User: What surface does this nanobody cover on its target, a DUF503 domain-containing protein?

Target: MTIGFCLLELYLPESGSLKGKRSILEGLTKRVRNKFNISISELSDNDLWQKAVLGVAIVCNDSRHANQVLSKVVDLVQKDHRVHLVDYSLEMI

Starting nanobody: QVQLQESGGGLVQAGGSLRLSCAASGNSFSSNSTGWYRQAPGKEREFVAAINSVDQTFYADSVKGRFTISRDNAKNTVYLQMNSLKPEDTAVYYCASNFWRYWGQGTQVTVSS

Folding the sequences together gives this model.
């Protein structure tokens, strides 16, 4: 039994407000949820409108599979032109 | 556990320069992004600059061309070189790392006209 966990640190250069940040992140997280069987949520709880930290989790019985799915999530985020991926981490728990 | 210590703040005249340091200590800590944030009295904390594990840099529009972030991995220290300082740069400057898990206590920067 494996929990795959991924942290994503994002920079949103075109965000001009907390409302604008929320809109960008809602679109991104909806696309990730639609494509992958994972849980995703913003973990940052501060008022930074150009930065965000997202958490992504998957539960499965194969750590290789969990790593492959989370790596594809990272790739999808990297292709989104409204966010810049500053850093990410992948852990198997 | 990681501890972050900012230093280098102070009082400077407009047009002047300061270099802030963010030194990391504690458990092994070297591969994550580190960023600078600032908060002026009565305002929300805002992003200033960040550097990631592969030395890519990111800047807020308000500081592009004036501030430079850099890292010295041997010293576990991240620097913010601040040039052409303006009174609106007056704030407490914080560093943060590990996906905002660790924050320093802040260092005051005051730019007089």
């Amino acid at each position: 039994m494996t929990i795959g966990f991924c942290l994503l640190e994002l920079y949103l250069p075109e965000s001009g407000s907390l409302k604008g940040k929320r809109s960008i992140l809602e679109g991104l997280t909806k696309r990730v949820r639609n494509k992958f069987n994972i849980s995703i949520s913003e973990l940052s709880d501060n008022d930074l409108w150009q930065k965000a930290v997202l958490g992504v989790a998957i539960v499965c019985n194969d750590s290789r599979h969990a790593n492959q799915v989370l790596s594809k999530v990272v790739d999808l985020v990297q292709k989104d032109h409204r966010v810049h991926l500053v850093d990410y981490s992948l852990e198997m728990i | 556990q990681v501890q972050l210590q900012e230093s280098g703040g102070g009082l400077v005249q407009a047009g002047g320069s300061l270099r802030l340091s963010c030194a990391a200590s504690g458990n092994s800590f070297s591969s994550n992004s580190t960023g600078w944030y600032r908060q002026a009295p009565g305002k929300e904390r805002e992003f200033v600059a960040a550097i990631n594990s592969v030395d890519q840099t990111f800047y807020a529009d308000s500081v592009k061309g004036r501030f430079t972030i850099s890292r010295d991995n041997a010293k576990n220290t991240v620097y913010l070189q601040m040039n052409s300082l303006k009174p609106e740069d007056t704030a407490v400057y914080y560093c943060a790392s590990n996906f905002w898990r660790y924050w320093g206590q802040g260092t005051q920067v005051t730019v007089s006209s």

Reply: It covers a set of strands bearing target L7, E9, Y11, K51, V53 and H84 through S89, along with the loop from N46 to Q50. Numbering runs sequentially along each chain, without an antibody scheme. All structures and binding outcomes here are computed predictions, not measurements.

User: Each mutation is in the binder, made on the best design so far. F58L changes a CDR2 ring that rests on target Y11 and V86. Is the prediction stronger binding, weaker binding or no change?

Reply: Much weaker predicted binding, so F58 stays. The variant has no reliable modelled placement on the target. Leucine is hydrophobic too, but may lack the reach and flat face this patch needs.

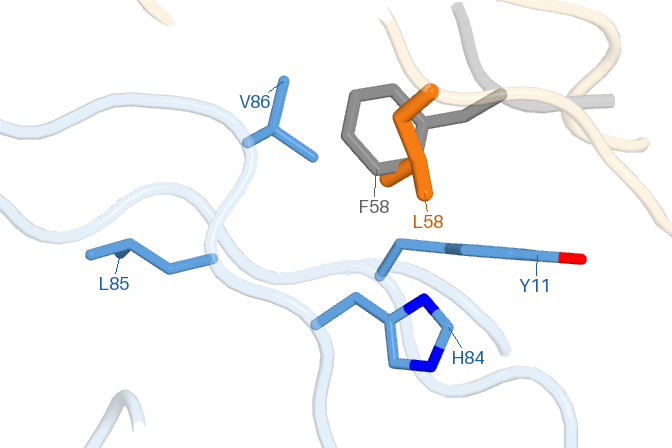
F58L near target Y11, H84, L85 and V86, with the old side chain gray, the new one orange and target residues blue. Only one of the repeated predictions is pictured each time, with dashes for its possible hydrogen bonds; the description keeps to bonds found in a majority of the models.

User: W100, in CDR3, lies against target S44, N46, L48, K51, A52 and V53. Can W100T out-bind the best design so far?

Reply: Yes, it is predicted to, and it carries forward. Threonine only grazes target E9 and V53. Binder W103 now meets target L48, and binder N52 shifts its packing from V86 to D87, while binder Y59 loses a backbone hydrogen bond to Y11. Tryptophan may be too bulky for the binder to settle well, despite its broad contact.

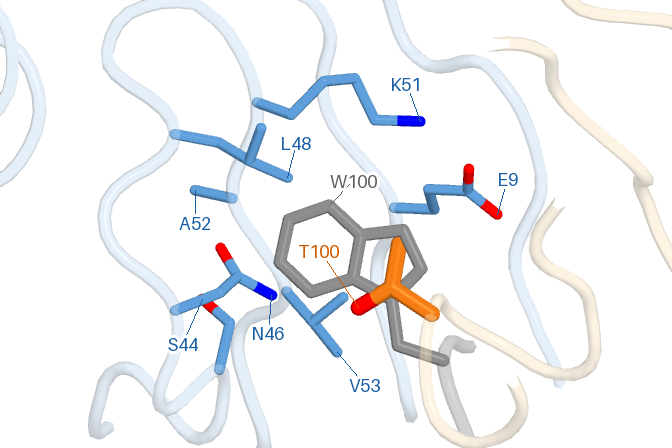
W100T with target E9, S44, N46, L48, K51, A52 and V53.

User: S33, in CDR1, hydrogen-bonds to target E9 and sits against D87, bonding to it through the backbone. If I introduce S33A, does binding go down?

Reply: No, predicted binding goes up, and A33 is kept. Alanine retains both interactions with D87 but gives up the E9 bond, and binder N52 stops leaning on D87. Perhaps the hydroxyl's bond does not repay the cost of shedding its water, whereas a methyl fills the space cheaply.

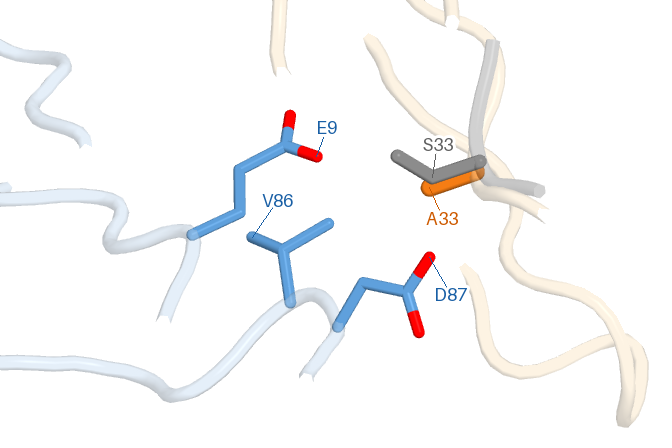
S33A beside target E9, V86 and D87.

User: Binder S31 just brushes target D87, and binder R101 brushes L7. Would I regret ordering S31A with R101H?

Reply: Not really, since predicted binding is about the same, but the pair is not adopted. Neither new residue holds a lasting contact with the target, which suggests both sit at the margin.

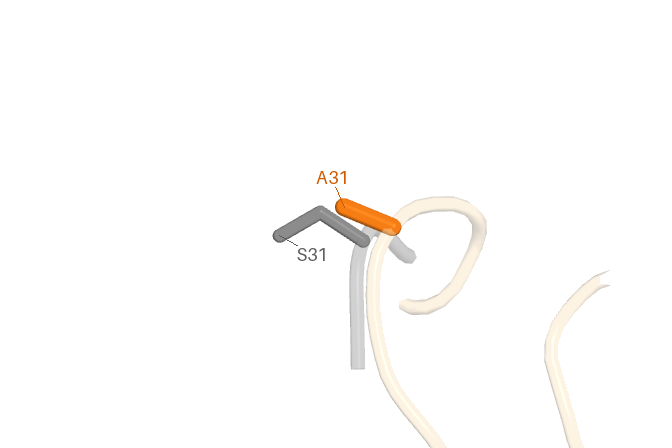
S31A, with no target residue near enough to be drawn.

User: F99, in CDR3, nestles among target L7, E9, V53, D87, Y88 and S89. Is F99W an upgrade?

Reply: No, it is a large predicted downgrade, so F99 remains. Tryptophan touches the same residues. Binder T100 gains a hydrogen bond to target N46 and binder N52 meets D87, while binder F58 loses target H84. The contacts hardly explain such a drop, though the larger ring may fit awkwardly.

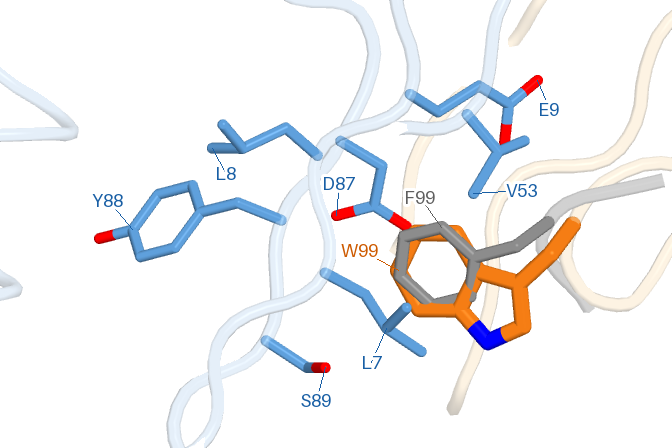
F99W among target L7, L8, E9, V53 and D87 through S89.

User: F99I puts a branched side chain against those same target residues. Does it sort as stronger, weaker or unchanged?

Reply: Far weaker in the prediction, and it is dropped. Isoleucine still meets target L7, E9, V53 and Y88 but misses D87 and S89. The site seems to need the shape of the phenyl ring as well as its hydrophobicity.

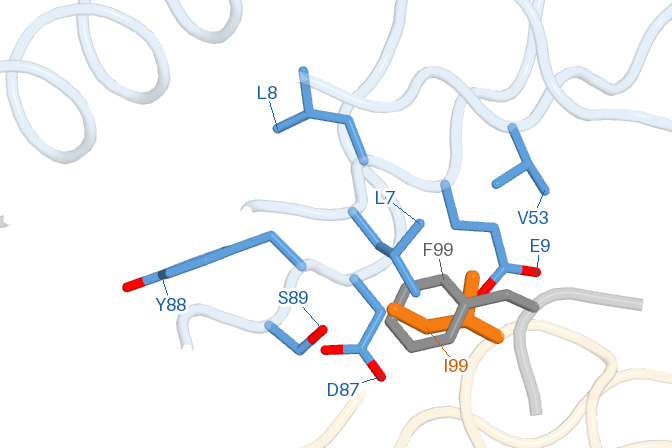
F99I with target L7, L8, E9, V53 and D87 through S89.

User: Binder A33 rests on target D87 and bonds to it through the backbone. Can A33G beat the best design so far?

Reply: No, its predicted binding falls short, so alanine stays. Glycine only skims D87 and loses the backbone bond. Binder N52 and S53 pick up D87, the latter with hydrogen bonds, but binder F58 loses H84. Removing the methyl probably leaves a gap and loosens the loop.

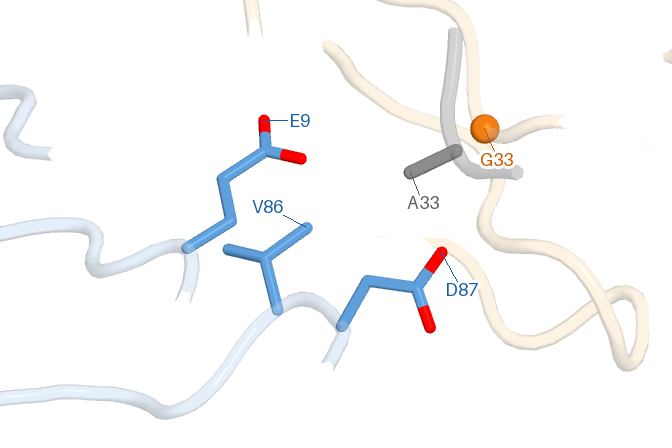
A33G near target E9, V86 and D87.

User: S53, in CDR2, has no persistent contact with the target. Does binding go down with S53P?

Reply: No, it is predicted to hold steady, and the best design so far keeps serine. Proline touches target D87 lightly. The loop apparently tolerates a stiffer backbone here without gaining much from it.

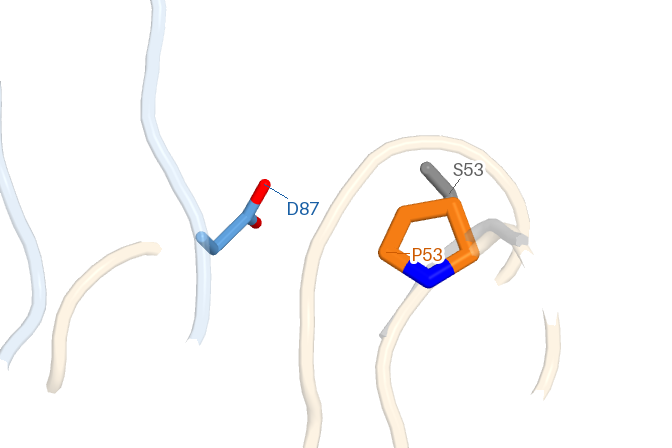
S53P next to target D87.

User: Binder F58 now lies on target H84, L85 and V86, and F99 on its patch around L7 and V53. Would I regret ordering F58Y with F99N?

Reply: Probably, as predicted binding gets much worse, and neither is kept. No dependable bound arrangement emerges. Both mutations add polar groups where a plain ring meets the target, which could be costly, but their effects cannot be separated.

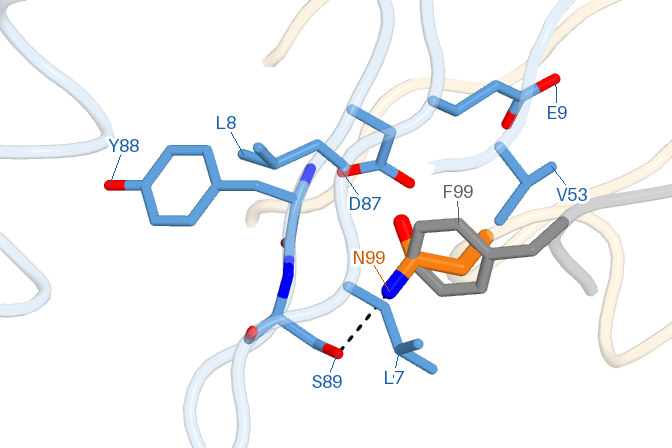
F99N, one mutation of the pair, with target L7, L8, E9, V53 and D87 through S89.

User: F99G with T100W moves the ring along CDR3. F99 fills its usual patch, while T100 grazes target E9, N46, K51 and V53. Is that an upgrade?

Reply: No, it is a steep predicted downgrade and is set aside. The binder has no trustworthy position on the target, so a tryptophan next door does not appear to replace the missing ring.

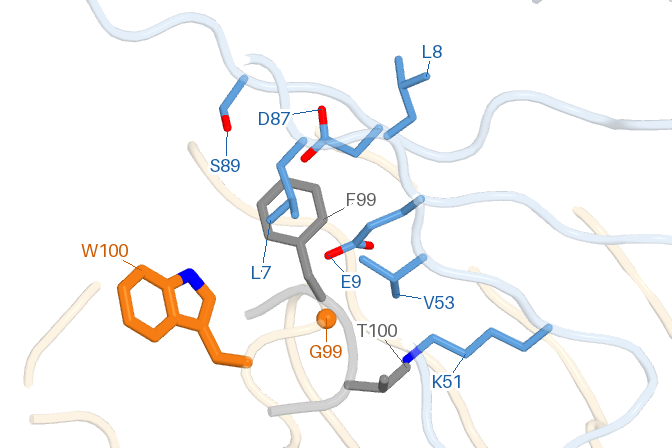
F99G and T100W with target L7, L8, E9, K51, V53, D87 and S89.

User: And F99G alone, taking the ring away from target L7, V53 and their neighbors: stronger, weaker or no change?

Reply: Much weaker predicted binding, again with no reliable placement, so F99 stays. This mutation is enough to account for the previous result. Glycine likely leaves the patch empty and makes CDR3 more flexible.

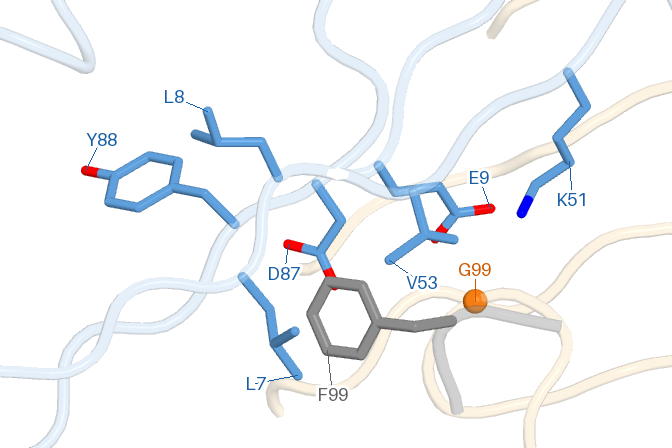
F99G near target L7, L8, E9, K51, V53, D87 and Y88.

User: Binder A33 packs and bonds with target D87, and binder R101 skims L7. Can A33S with R101L out-bind the best design so far?

Reply: No, it is predicted to fall far short, and neither carries forward. Serine keeps the D87 interactions and regains its bond to E9, while leucine finds no stable contact. Binder N52 meets D87, and binder Y37 loses its packing against target K51. The earlier preference for alanine suggests serine contributes, but R101L may share the blame.

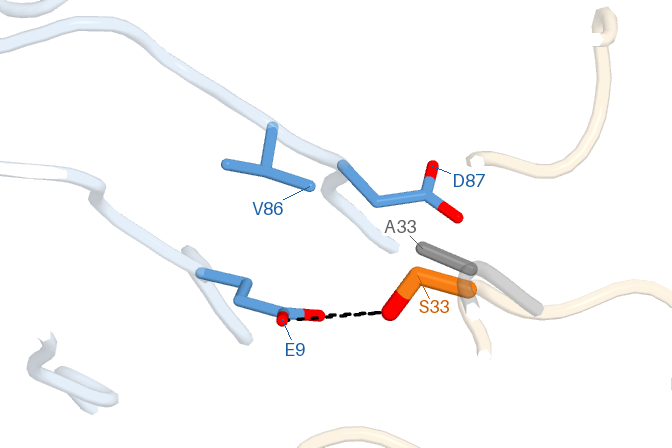
A33S, from this pair, beside target E9, V86 and D87.

User: If I combine A33P, at the D87 contact, with F99W, at the L7 and V53 patch, does binding go down?

Reply: Yes, it drops sharply in the prediction, and the pair is discarded. Proline presses on target E9 and D87 but, lacking an amide hydrogen, loses the backbone bond. Tryptophan keeps the same neighbors. Binder N52 and S53 gain contacts on the D87 strand, binder E44 moves away from the like charge of D47, and binder F58 loses H84. F99W alone fares very poorly, so proline's share is unclear.

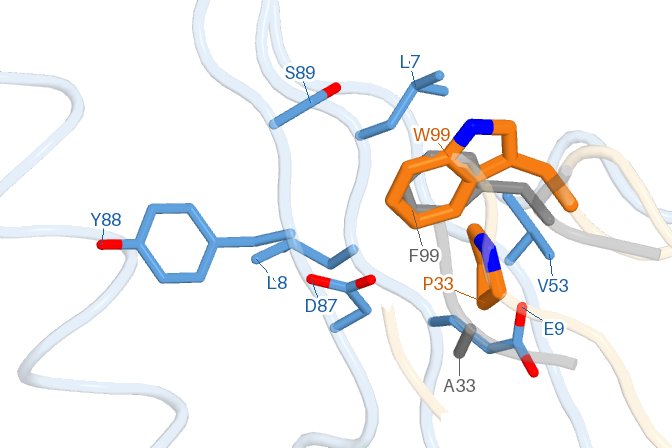
F99W and A33P among target L7, L8, E9, V53 and D87 through S89.

User: Binder S53 makes no lasting contact, and T100 only brushes target E9, N46, K51 and V53. Would I regret ordering S53P with T100L?

Reply: No, predicted binding improves, and both join the best design so far. Proline settles against target D87, leucine against K51 and V53, and binder F58 regains Y11. Since S53P alone is neutral, leucine is the likelier source, although the two may cooperate. It plausibly covers valine and lysine's hydrocarbon stem better than threonine, without tryptophan's bulk.

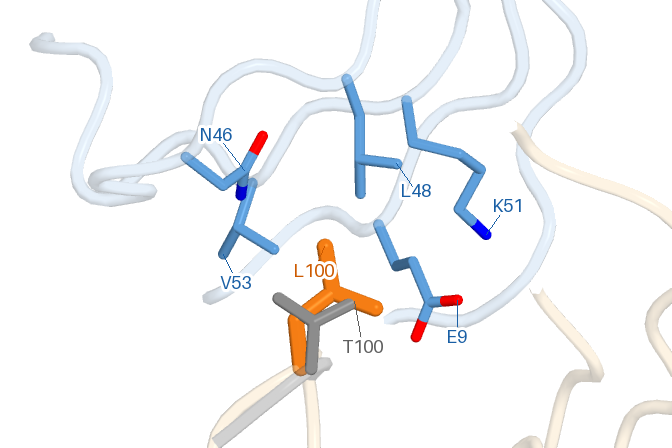
T100L, from this pair, with target E9, N46, L48, K51 and V53.

User: Binder F58 rests on target Y11, H84 and V86, and F99 still spans L7, E9, V53 and D87 through S89. Is F58V with F99V an upgrade?

Reply: No, it is a major predicted downgrade, and both rings stay. V58 reaches only Y11, and V99 misses D87 and S89. Binder N52 and Y59 lose their hydrogen bonds to V86 and Y11. Binder L100 trades K51 for E9, and binder N32 gains a bond to D87. Valine is probably too short, though neither mutation can be singled out.

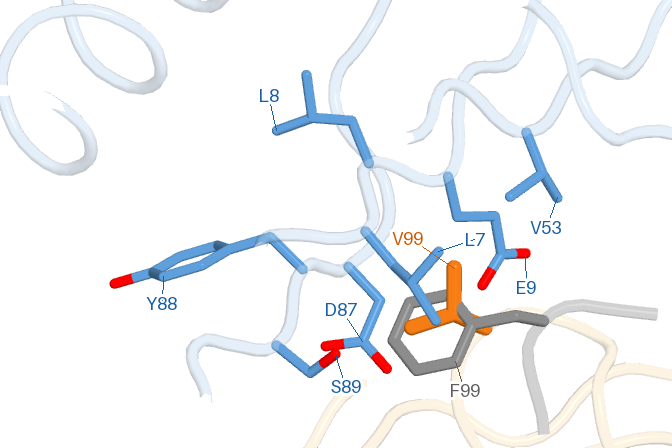
F99V, from this pair, among target L7, L8, E9, V53 and D87 through S89.

User: Binder P53 leans on target D87. Which bin does P53K belong in: stronger, weaker or unchanged?

Reply: Essentially unchanged predicted binding, so proline stays. Lysine forms a salt bridge with D87 and a hydrogen bond to the backbone of target Y88. These may only offset the cost of pulling a flexible, charged side chain away from water.

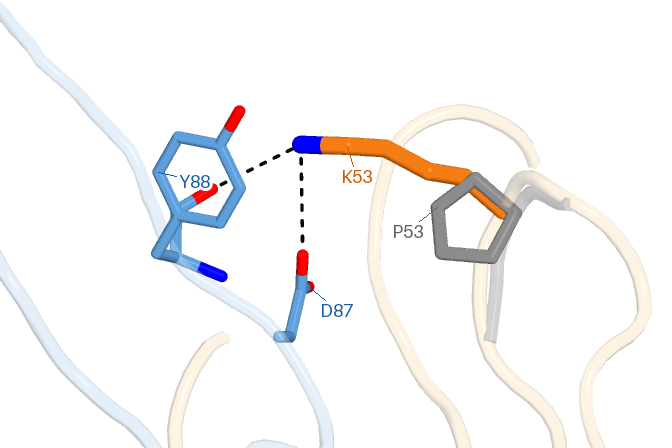
P53K with target D87 and Y88.

User: A50, in CDR2, grazes target V86, and F99 occupies the patch that includes E9 and D87. Can A50G with F99E out-bind the best design so far?

Reply: No, it is predicted to fall well behind, with no credible bound arrangement, and is not kept. Glutamate would replace the ring with a negative charge near acidic E9 and D87, a likely mismatch. The effect of A50G by itself is unknown.

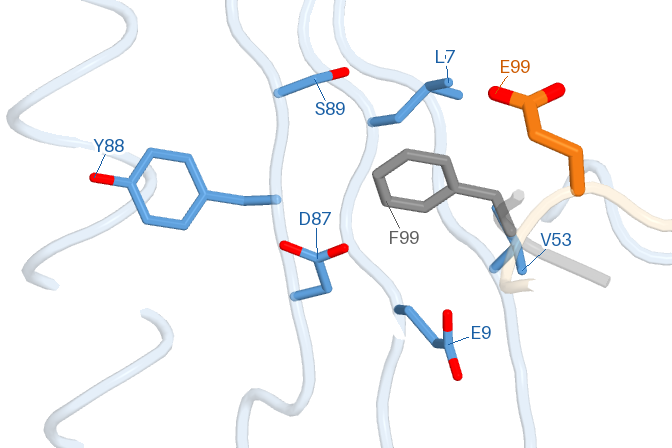
F99E, with the variant overlaid on the earlier design's pose, near target L7, E9, V53 and D87 through S89.

User: Which design comes out best overall, and what does this target want from a binder?

Reply: The best carries S33A, S53P and W100L, the last reached by way of threonine. It is predicted to bind far better than the start, with a confidently modelled interface.

Final nanobody: QVQLQESGGGLVQAGGSLRLSCAASGNSFSSNATGWYRQAPGKEREFVAAINPVDQTFYADSVKGRFTISRDNAKNTVYLQMNSLKPEDTAVYYCASNFLRYWGQGTQVTVSS

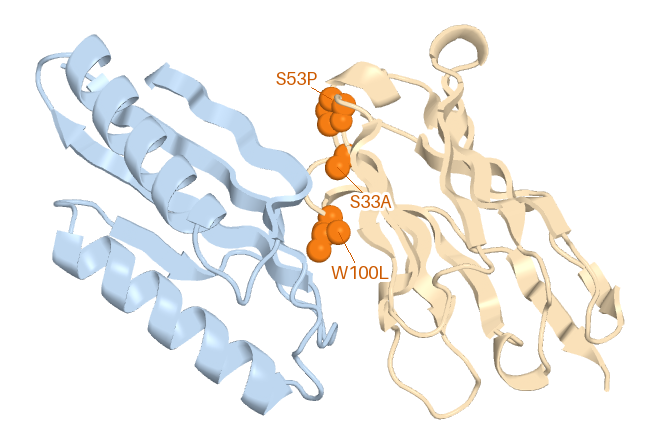
The whole final complex, with the target pale blue, the binder pale orange and side chains that differ from the start as orange spheres.

The predictions favor phenylalanine at binder position 99, against target L7, E9, V53 and D87 through S89, and at 58, against Y11, H84 and V86. They also favor a small alanine at 33, keeping its backbone bond to D87, and a medium hydrophobic side chain such as leucine at 100, over K51 and V53. Position 53 is permissive, accepting serine, proline or lysine.

Binder Y37, R45, F47 and W103 together cover target L48, K51 and Y11, while binder N52 and Y59 hydrogen-bond to V86 and Y11. These positions are never varied, so their preferences remain open.

The predictions argue against resizing the ring at 99, leucine at 58, glycine or serine at 33, and tryptophan at 100. On this surface, a close fit appears to matter more than an extra hydrogen bond or salt bridge.